# Interface variants of a minibinder against a DUF86 domain-containing protein

The target was a bacterial DUF86 domain-containing protein.

Target sequence: MELEARKLLEDIRLAADRITSFIAGESLDTFRANELLRSAVERQFEIIGEALHRLERFSPAIAARISDYRRIIAFRNILIHGYDIIDVEVVWDAASIKLSVLKRQVEELAQSS

Starting binder sequence: HIMKKTDLFFNLFQAFNEEVGDDIELFVALAFALHDVFQRVKKGEETAVKILEEEFKKVEKEHAELLKNKKSFKKYEKLKKEARKILKKFDAQ

The predicted pose of the binder on its target:
Amino acid sequence: MELEARKLLEDIRLAADRITSFIAGESLDTFRANELLRSAVERQFEIIGEALHRLERFSPAIAARISDYRRIIAFRNILIHGYDIIDVEVVWDAASIKLSVLKRQVEELAQSS
Amino acid sequence: HIMKKTDLFFNLFQAFNEEVGDDIELFVALAFALHDVFQRVKKGEETAVKILEEEFKKVEKEHAELLKNKKSFKKYEKLKKEARKILKKFDAQ
Repeated sequence: MELEARKLLEDIRLAADRITSFIAGESLDTFRANELLRSAVERQFEIIGEALHRLERFSPAIAARISDYRRIIAFRNILIHGYDIIDVEVVWDAASIKLSVLKRQVEELAQSS
Repeated sequence: HIMKKTDLFFNLFQAFNEEVGDDIELFVALAFALHDVFQRVKKGEETAVKILEEEFKKVEKEHAELLKNKKSFKKYEKLKKEARKILKKFDAQ
């Protein structure tokens, strides 16, 4: 695996780990009530989506092994363009449910090199 | 598999980004419309397909000038087709 792809996967892994840490012990209700936490989580998803977008351009075959990568890239594009139109439960579902799959897939890709 | 409402959002906005993401004027016009579709679907008072048709009629009325551009109209029609597929699947579950 080329160095650039490895760096992009590491960037995704680190950002995903930050989200996991940020939401530890939280629920949808506490997440909904905490704007600072939501902003921090959203920023990390922007980092993830940008890294996935670059990975798709650099190595489409590797990006395709991340099952949700298209949805995450689209999610990032909405975050950077669409101010108050993203529902809190969508961000929470991404952080609390979908993120673990992304982390596992990124770790598997990093190990198989 | 049952499509959750959050999955509906992701699927709609994936289609949106893929079909119109490179047309900034159309992107802006449709971003609010697709958000309104999602909000109305969450309320559950009508089928998702009916909601889509109503909200896209508003886009066609409010942004008629933008849709005179053949390239923009083509992207809009493709997005409408893809969004309809997603919402039909959601309604059928």

All structures and effects on binding were predicted by computer, and none was measured.

## The binder's first helix and its surroundings

Step 1 combined the binder replacements F13K and F38A, and the variant ranked lower than the starting design, which remained the reference. Phe13, in helix 1, had rested on target Ile78, and Phe38, in helix 2, on target Asp87 and Val90. The variant could not be placed reliably on the target. A charge beside a nonpolar surface and the removal of a packing ring were both plausible costs, but their effects could not be separated.

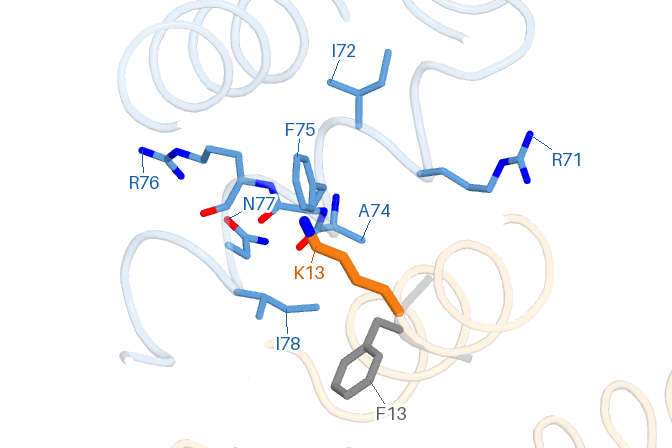
F13K near target Ala74, Phe75 and Ile78, with the variant laid onto the earlier design's pose, the old side chain in gray, the new one in orange and target residues in blue. Only one of the repeated predictions is pictured each time, with dashes for its possible hydrogen bonds; the description keeps to bonds found in a majority of the models.

In step 2, N11Q also ranked lower and was set aside. Binder Asn11 had formed a hydrogen bond from helix 1 to target Arg71. Glutamine carries the same amide one carbon farther out, which may have spoiled the geometry, although there was no dependable model of the complex to confirm this.

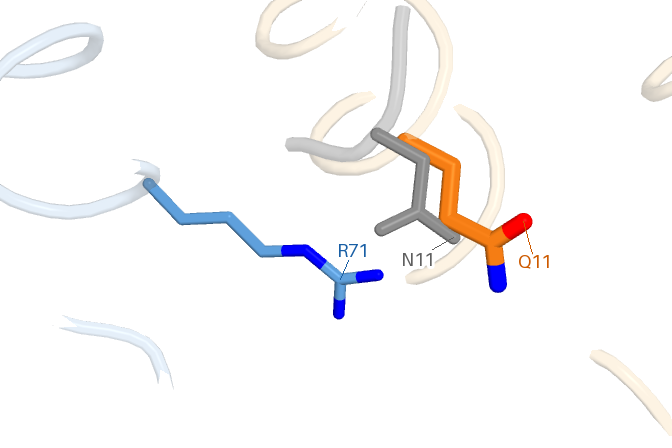
N11Q beside target Arg71.

Step 3, F13L, ranked far higher and became the reference. Where the phenylalanine had met only Ile78 of the target, leucine lay against Ala74, Phe75 and Ile78. Binder Phe27 and Ala31 now reached target Ile78 too, while binder Thr6 gained a hydrogen bond to target Asp93 and left target Glu89. A smaller nonpolar side chain probably relieved crowding and let both binder helices settle against the target.

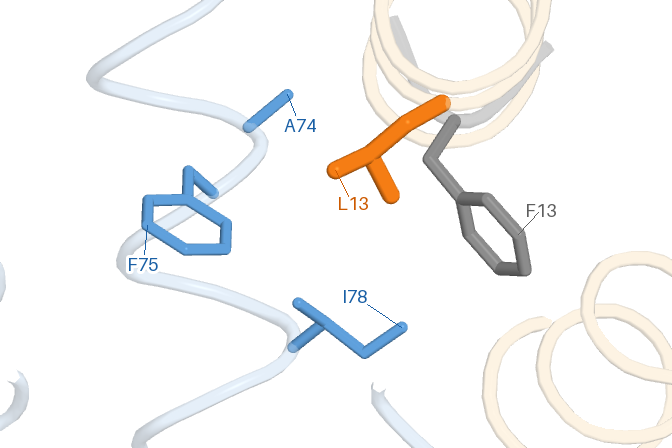
F13L among target Ala74, Phe75 and Ile78.

Pairing K4T with F10L in step 4 left the ranking about the same, and neither was kept. In the loop before helix 1, Lys4 had formed a salt bridge with target Asp93 while lying near the like charge of target Lys98; threonine made no lasting contact. Leu10 retained the phenylalanine's contacts with target Arg71, Val90 and Lys98, but not those with Phe75 and Ala94. Elsewhere, binder Asp7 paired with target Arg71 and binder Phe9 met target Ile86, while binder Phe27 left target Asn77. Gains and losses may have balanced.

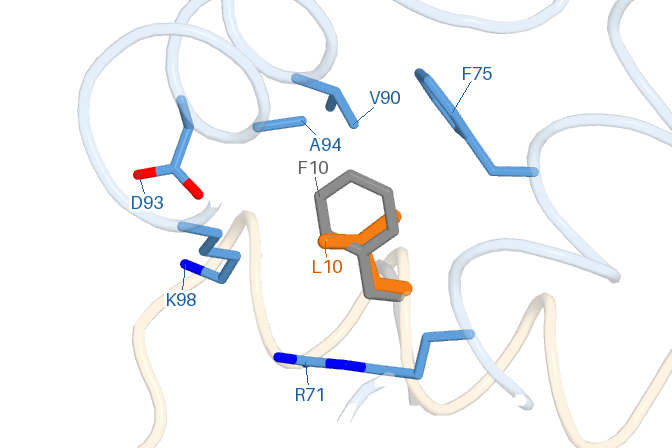
F10L with target Arg71, Phe75, Val90, Ala94 and Lys98.

## Helix 2 and the target from His81 to Glu89

With K42W, in step 5, the design ranked far lower. Binder Lys42 had formed salt bridges from helix 2 to target Asp87 and Glu89, whereas tryptophan merely leaned on Glu89. This acidic patch appeared to need a positive partner, a role that a large neutral ring could not fill. The lysine stayed.

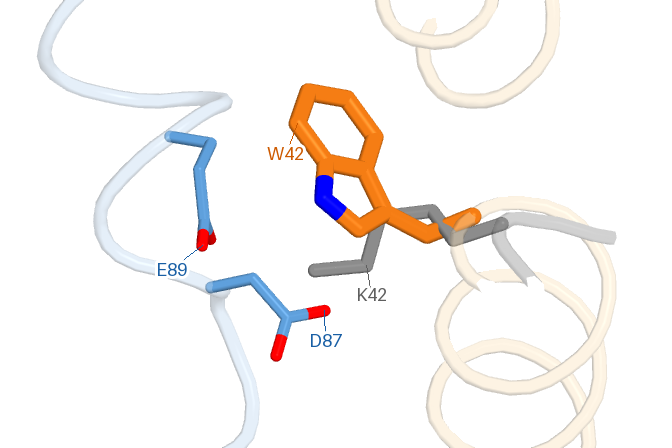
K42W facing target Asp87 and Glu89.

Step 6 introduced V28I, which ranked lower and was dropped. Binder Val28 had only grazed target His81. Isoleucine packed against target His81 and Tyr83, and binder Thr6 and Phe38 both gained contact with target Glu89. These additions did not explain the decline, and they showed that more contact need not mean stronger predicted binding.

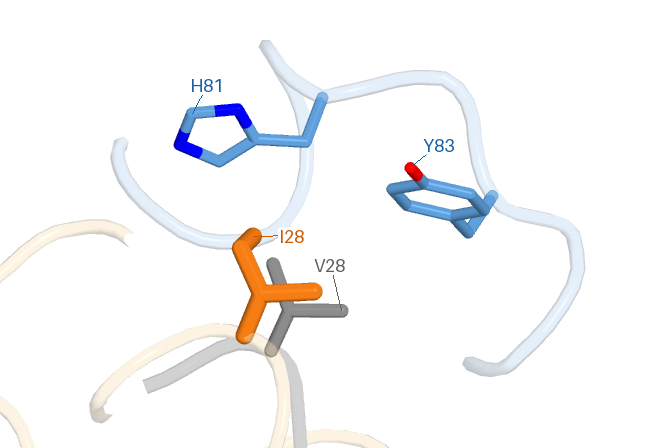
V28I next to target His81 and Tyr83.

The H35W variant of step 7 ranked far lower than the reference. Binder His35, in helix 2, had lain against Ile85 in a loop of the target, and with tryptophan there no trustworthy arrangement of the complex emerged. The larger ring may have been too bulky to fit beside that loop. Histidine was retained.

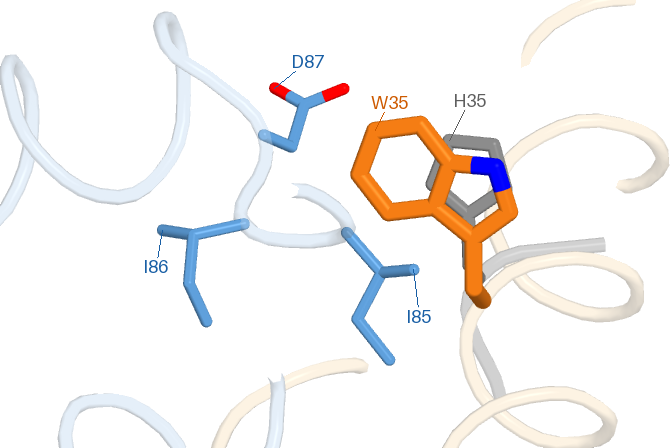
H35W alongside target Ile85, Ile86 and Asp87.

## Helix 1 and its flanking loops

Step 8 made F10L alone and ranked about level with the reference, so it was not adopted. Leucine again touched target Arg71, Val90 and Lys98 without the ring's reach to Phe75 and Ala94, and binder Asp7 again gained a salt bridge to target Arg71. The position evidently did not require an aromatic ring, perhaps because the ion pair made up for the lost packing.

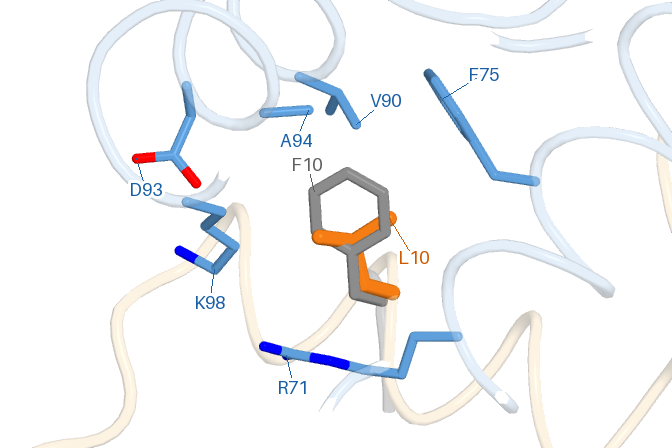
F10L amid target Arg71, Phe75, Val90, Ala94 and Lys98.

In step 9, F9Y and F10L together ranked higher, and both entered the reference. Binder Phe9 had touched target Val90, and tyrosine extended this to Ile86. Leu10 lay on target Arg71 and Val90, binder Asp7 paired with target Arg71, and binder His35 lost its packing on target Ile85. Since F10L alone had made little difference, the gain pointed to Tyr9, at least in the company of Leu10. Its hydroxyl may have suited a partly exposed site, for reaching target Ile86 had brought no net benefit in step 4.

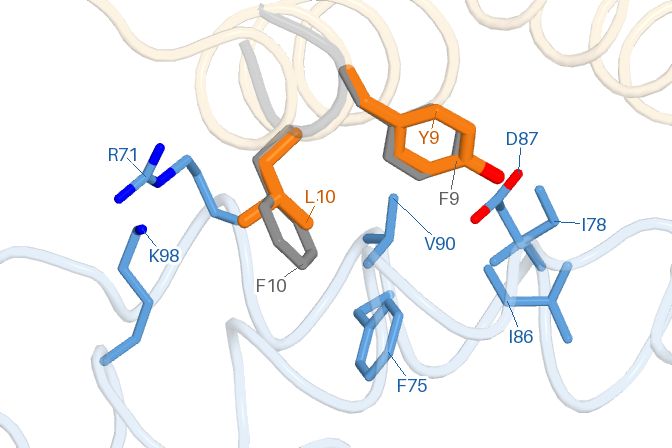
F9Y and F10L with target Arg71, Phe75, Ile86 and Val90.

Step 10 joined Q14D to G21N, ranked far lower and was discarded. Binder Gln14 had packed along target Arg70 and Arg71, while Gly21, in the loop after helix 1, had just brushed target Asn77. The variant's position on the target was uncertain. Aspartate may have been too short despite its complementary charge, or the loop may have needed the flexibility of glycine.

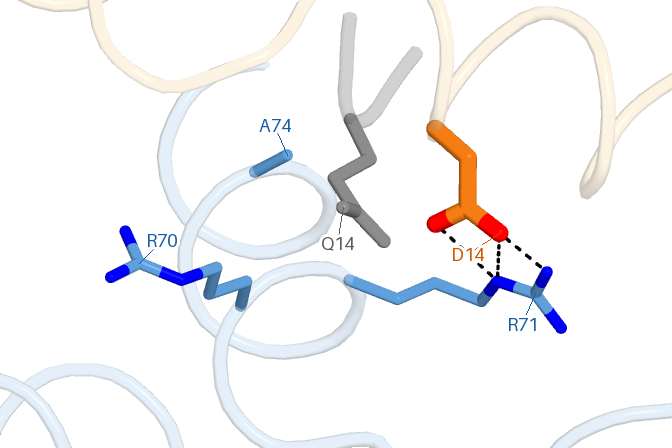
Q14D near target Arg70, Arg71 and Ala74.

On its own in step 11, K4T left the ranking essentially unchanged, and Lys4 remained. Threonine gave up the salt bridge to target Asp93 and only skimmed target Lys98, while binder Thr6 lost its packing on target Val90. The lysine's attraction to Asp93 had probably been offset by repulsion from Lys98, so removing both cost little.

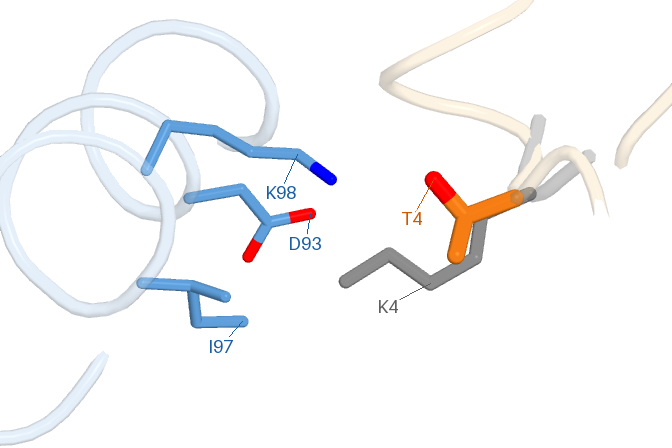
K4T beside target Asp93, Ile97 and Lys98.

Step 12, L13A, ranked higher and was carried forward. Alanine made only faint contact with target Ala74 and Ile78, where leucine had packed against both and against Phe75. Around it, binder Leu10 gained contact with target Phe75, binder Phe27 with target His81, and binder His35 with target Ile85, although binder Tyr9 and Ala31 left target Ile86 and Ile78, respectively. The progression from phenylalanine through leucine to alanine suggested that position 13 served best by leaving room for other residues to pack.

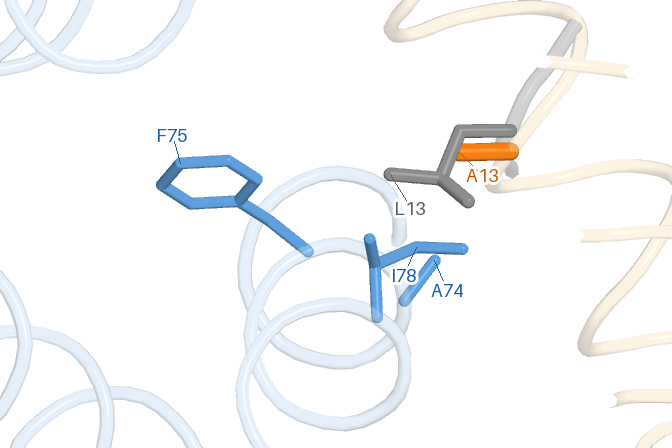
L13A opposite target Ala74, Phe75 and Ile78.

## The near end of helix 2 and the polar residues of helix 1

F27W, in step 13, ranked far lower and was not retained. Binder Phe27 had nestled against target Asn77, Ile78 and His81. Tryptophan held on to Ile78 and His81 but lost Asn77, and binder Ile24 came away from target His81. The site seemed closely matched to a phenyl ring, with the larger indole disturbing neighboring contacts.

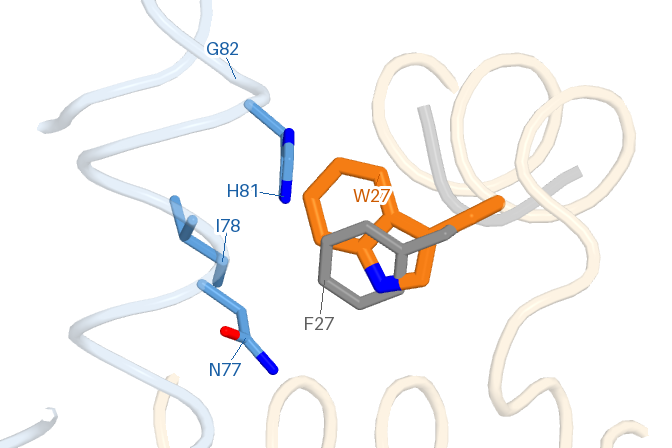
F27W with target Asn77, Ile78, His81 and Gly82.

Step 14 combined N11D with F27Y and likewise ranked far lower, leaving the reference in place. At binder position 11, aspartate turned the hydrogen bond with target Arg71 into a salt bridge. Tyr27 kept contact with target Asn77 and His81 but lost Ile78. A hydroxyl may have shifted the ring off that nonpolar side chain, though neither replacement was tested alone. The new salt bridge was, in any case, not enough to rescue the pair.

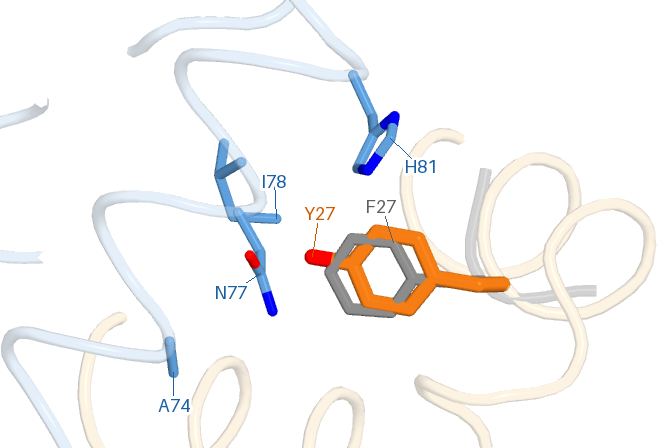
F27Y among target Ala74, Asn77, Ile78 and His81.

When L10F and Q14N were made together in step 15, the variant ranked far lower and was rejected. Phe10 added target Ala94 to the leucine's contacts, and Asn14 still lay against target Arg70 and Arg71. Binder Asp7, however, lost its salt bridge to target Arg71 and sat near the like charge of target Asp93. The earlier tie between phenylalanine and leucine cast suspicion on the shorter side chain at position 14, but that tie came from a different background, and either replacement could have contributed.

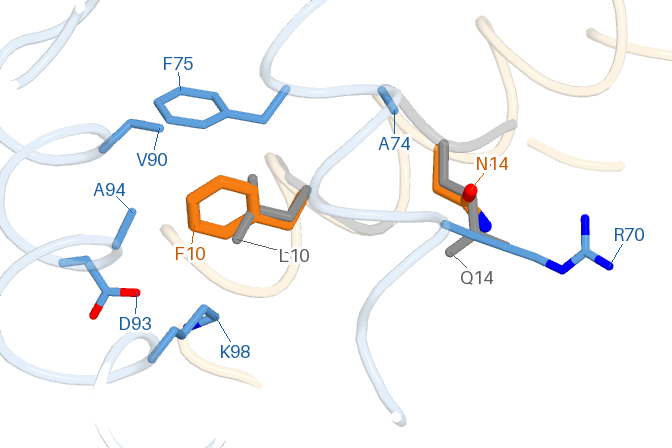
L10F and Q14N with target Arg70, Phe75, Val90, Asp93 and Ala94.

The T6V and F32N pair of step 16 ranked lower, so the reference stood. Valine resembles threonine in shape but lacks its hydroxyl, and Val6 touched target Asp93 without the former hydrogen bond or the contact with target Val90. In helix 2, Asn32 scarcely reached target Ile85, on which Phe32 had rested. Binder Lys4 also parted from target Asp93 and Lys98, and binder Leu10 from target Val90, while binder Tyr9 met target Phe75. The loss of either polar or nonpolar contact could have caused the decline.

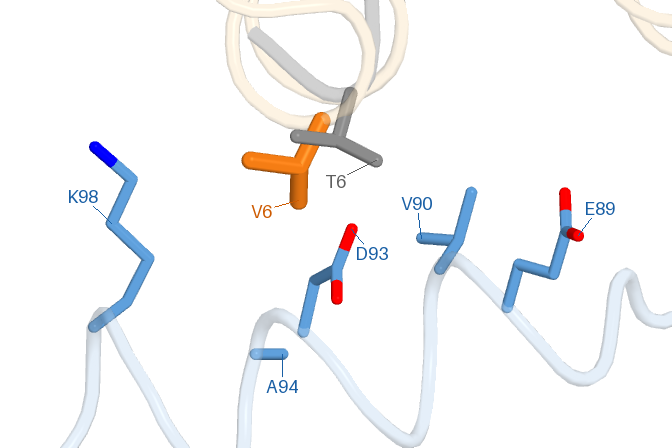
T6V near target Glu89, Val90 and Asp93.

In step 17, F27V ranked far lower and was not kept. Valine made no steady contact in place of the ring's packing on target Asn77, Ile78 and His81. Binder Ile24 also lost target His81, and a new contact between binder Ala13 and target Ile78 did not compensate. With valine apparently too small and tryptophan too large, position 27 seemed to depend on shape as well as hydrophobicity.

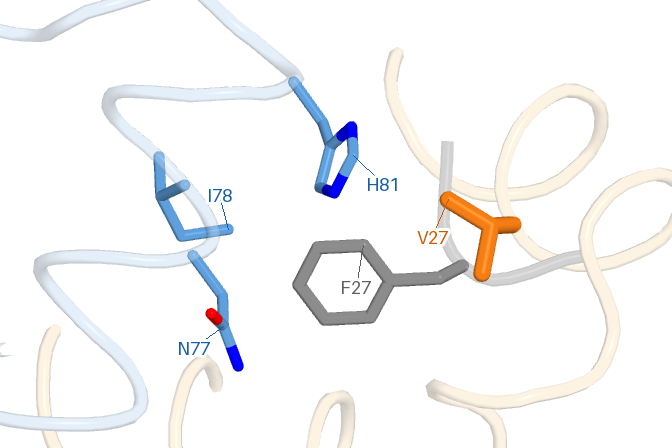
F27V facing target Asn77, Ile78 and His81.

## The interface as a whole

The best design was the reference from step 12. It carried F9Y, F10L and F13A relative to the starting binder and ranked far higher than that binder, with a confidently predicted interface.

Final binder sequence: HIMKKTDLYLNLAQAFNEEVGDDIELFVALAFALHDVFQRVKKGEETAVKILEEEFKKVEKEHAELLKNKKSFKKYEKLKKEARKILKKFDAQ

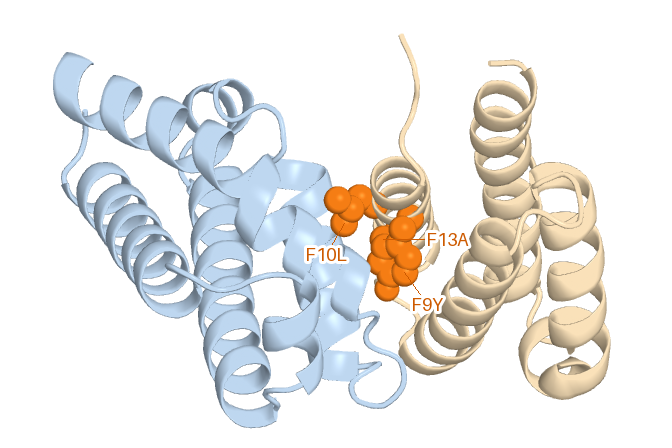
The whole final complex, with the target in pale blue, the binder in pale orange and the side chains that differ from the start as orange spheres.

Along binder helix 1, the predictions favored a small nonpolar residue at position 13, opposite target Ala74 and Ile78, and tyrosine at 9 with leucine at 10 over target Val90. Around these, the best design kept binder Thr6 hydrogen-bonded to target Asp93, binder Asp7 and Asn11 engaged with target Arg71, and binder Gln14 against target Arg70 and Arg71. Binder position 4 accepted lysine or threonine about equally.

Along binder helix 2, they favored phenylalanine at 27 against target Asn77, Ile78 and His81, valine at 28, histidine at 35 beside target Ile85, and a positive lysine at 42 for target Asp87 and Glu89. The case for the binder's Phe32 and Phe38 rings, like that for its Thr6 and Gln14, rested only on paired replacements.

The changes to avoid, by these predictions, were added bulk at binder positions 13, 28 and 35, a longer amide at 11, a larger or smaller side chain at 27, and a large neutral ring in place of the charge at 42.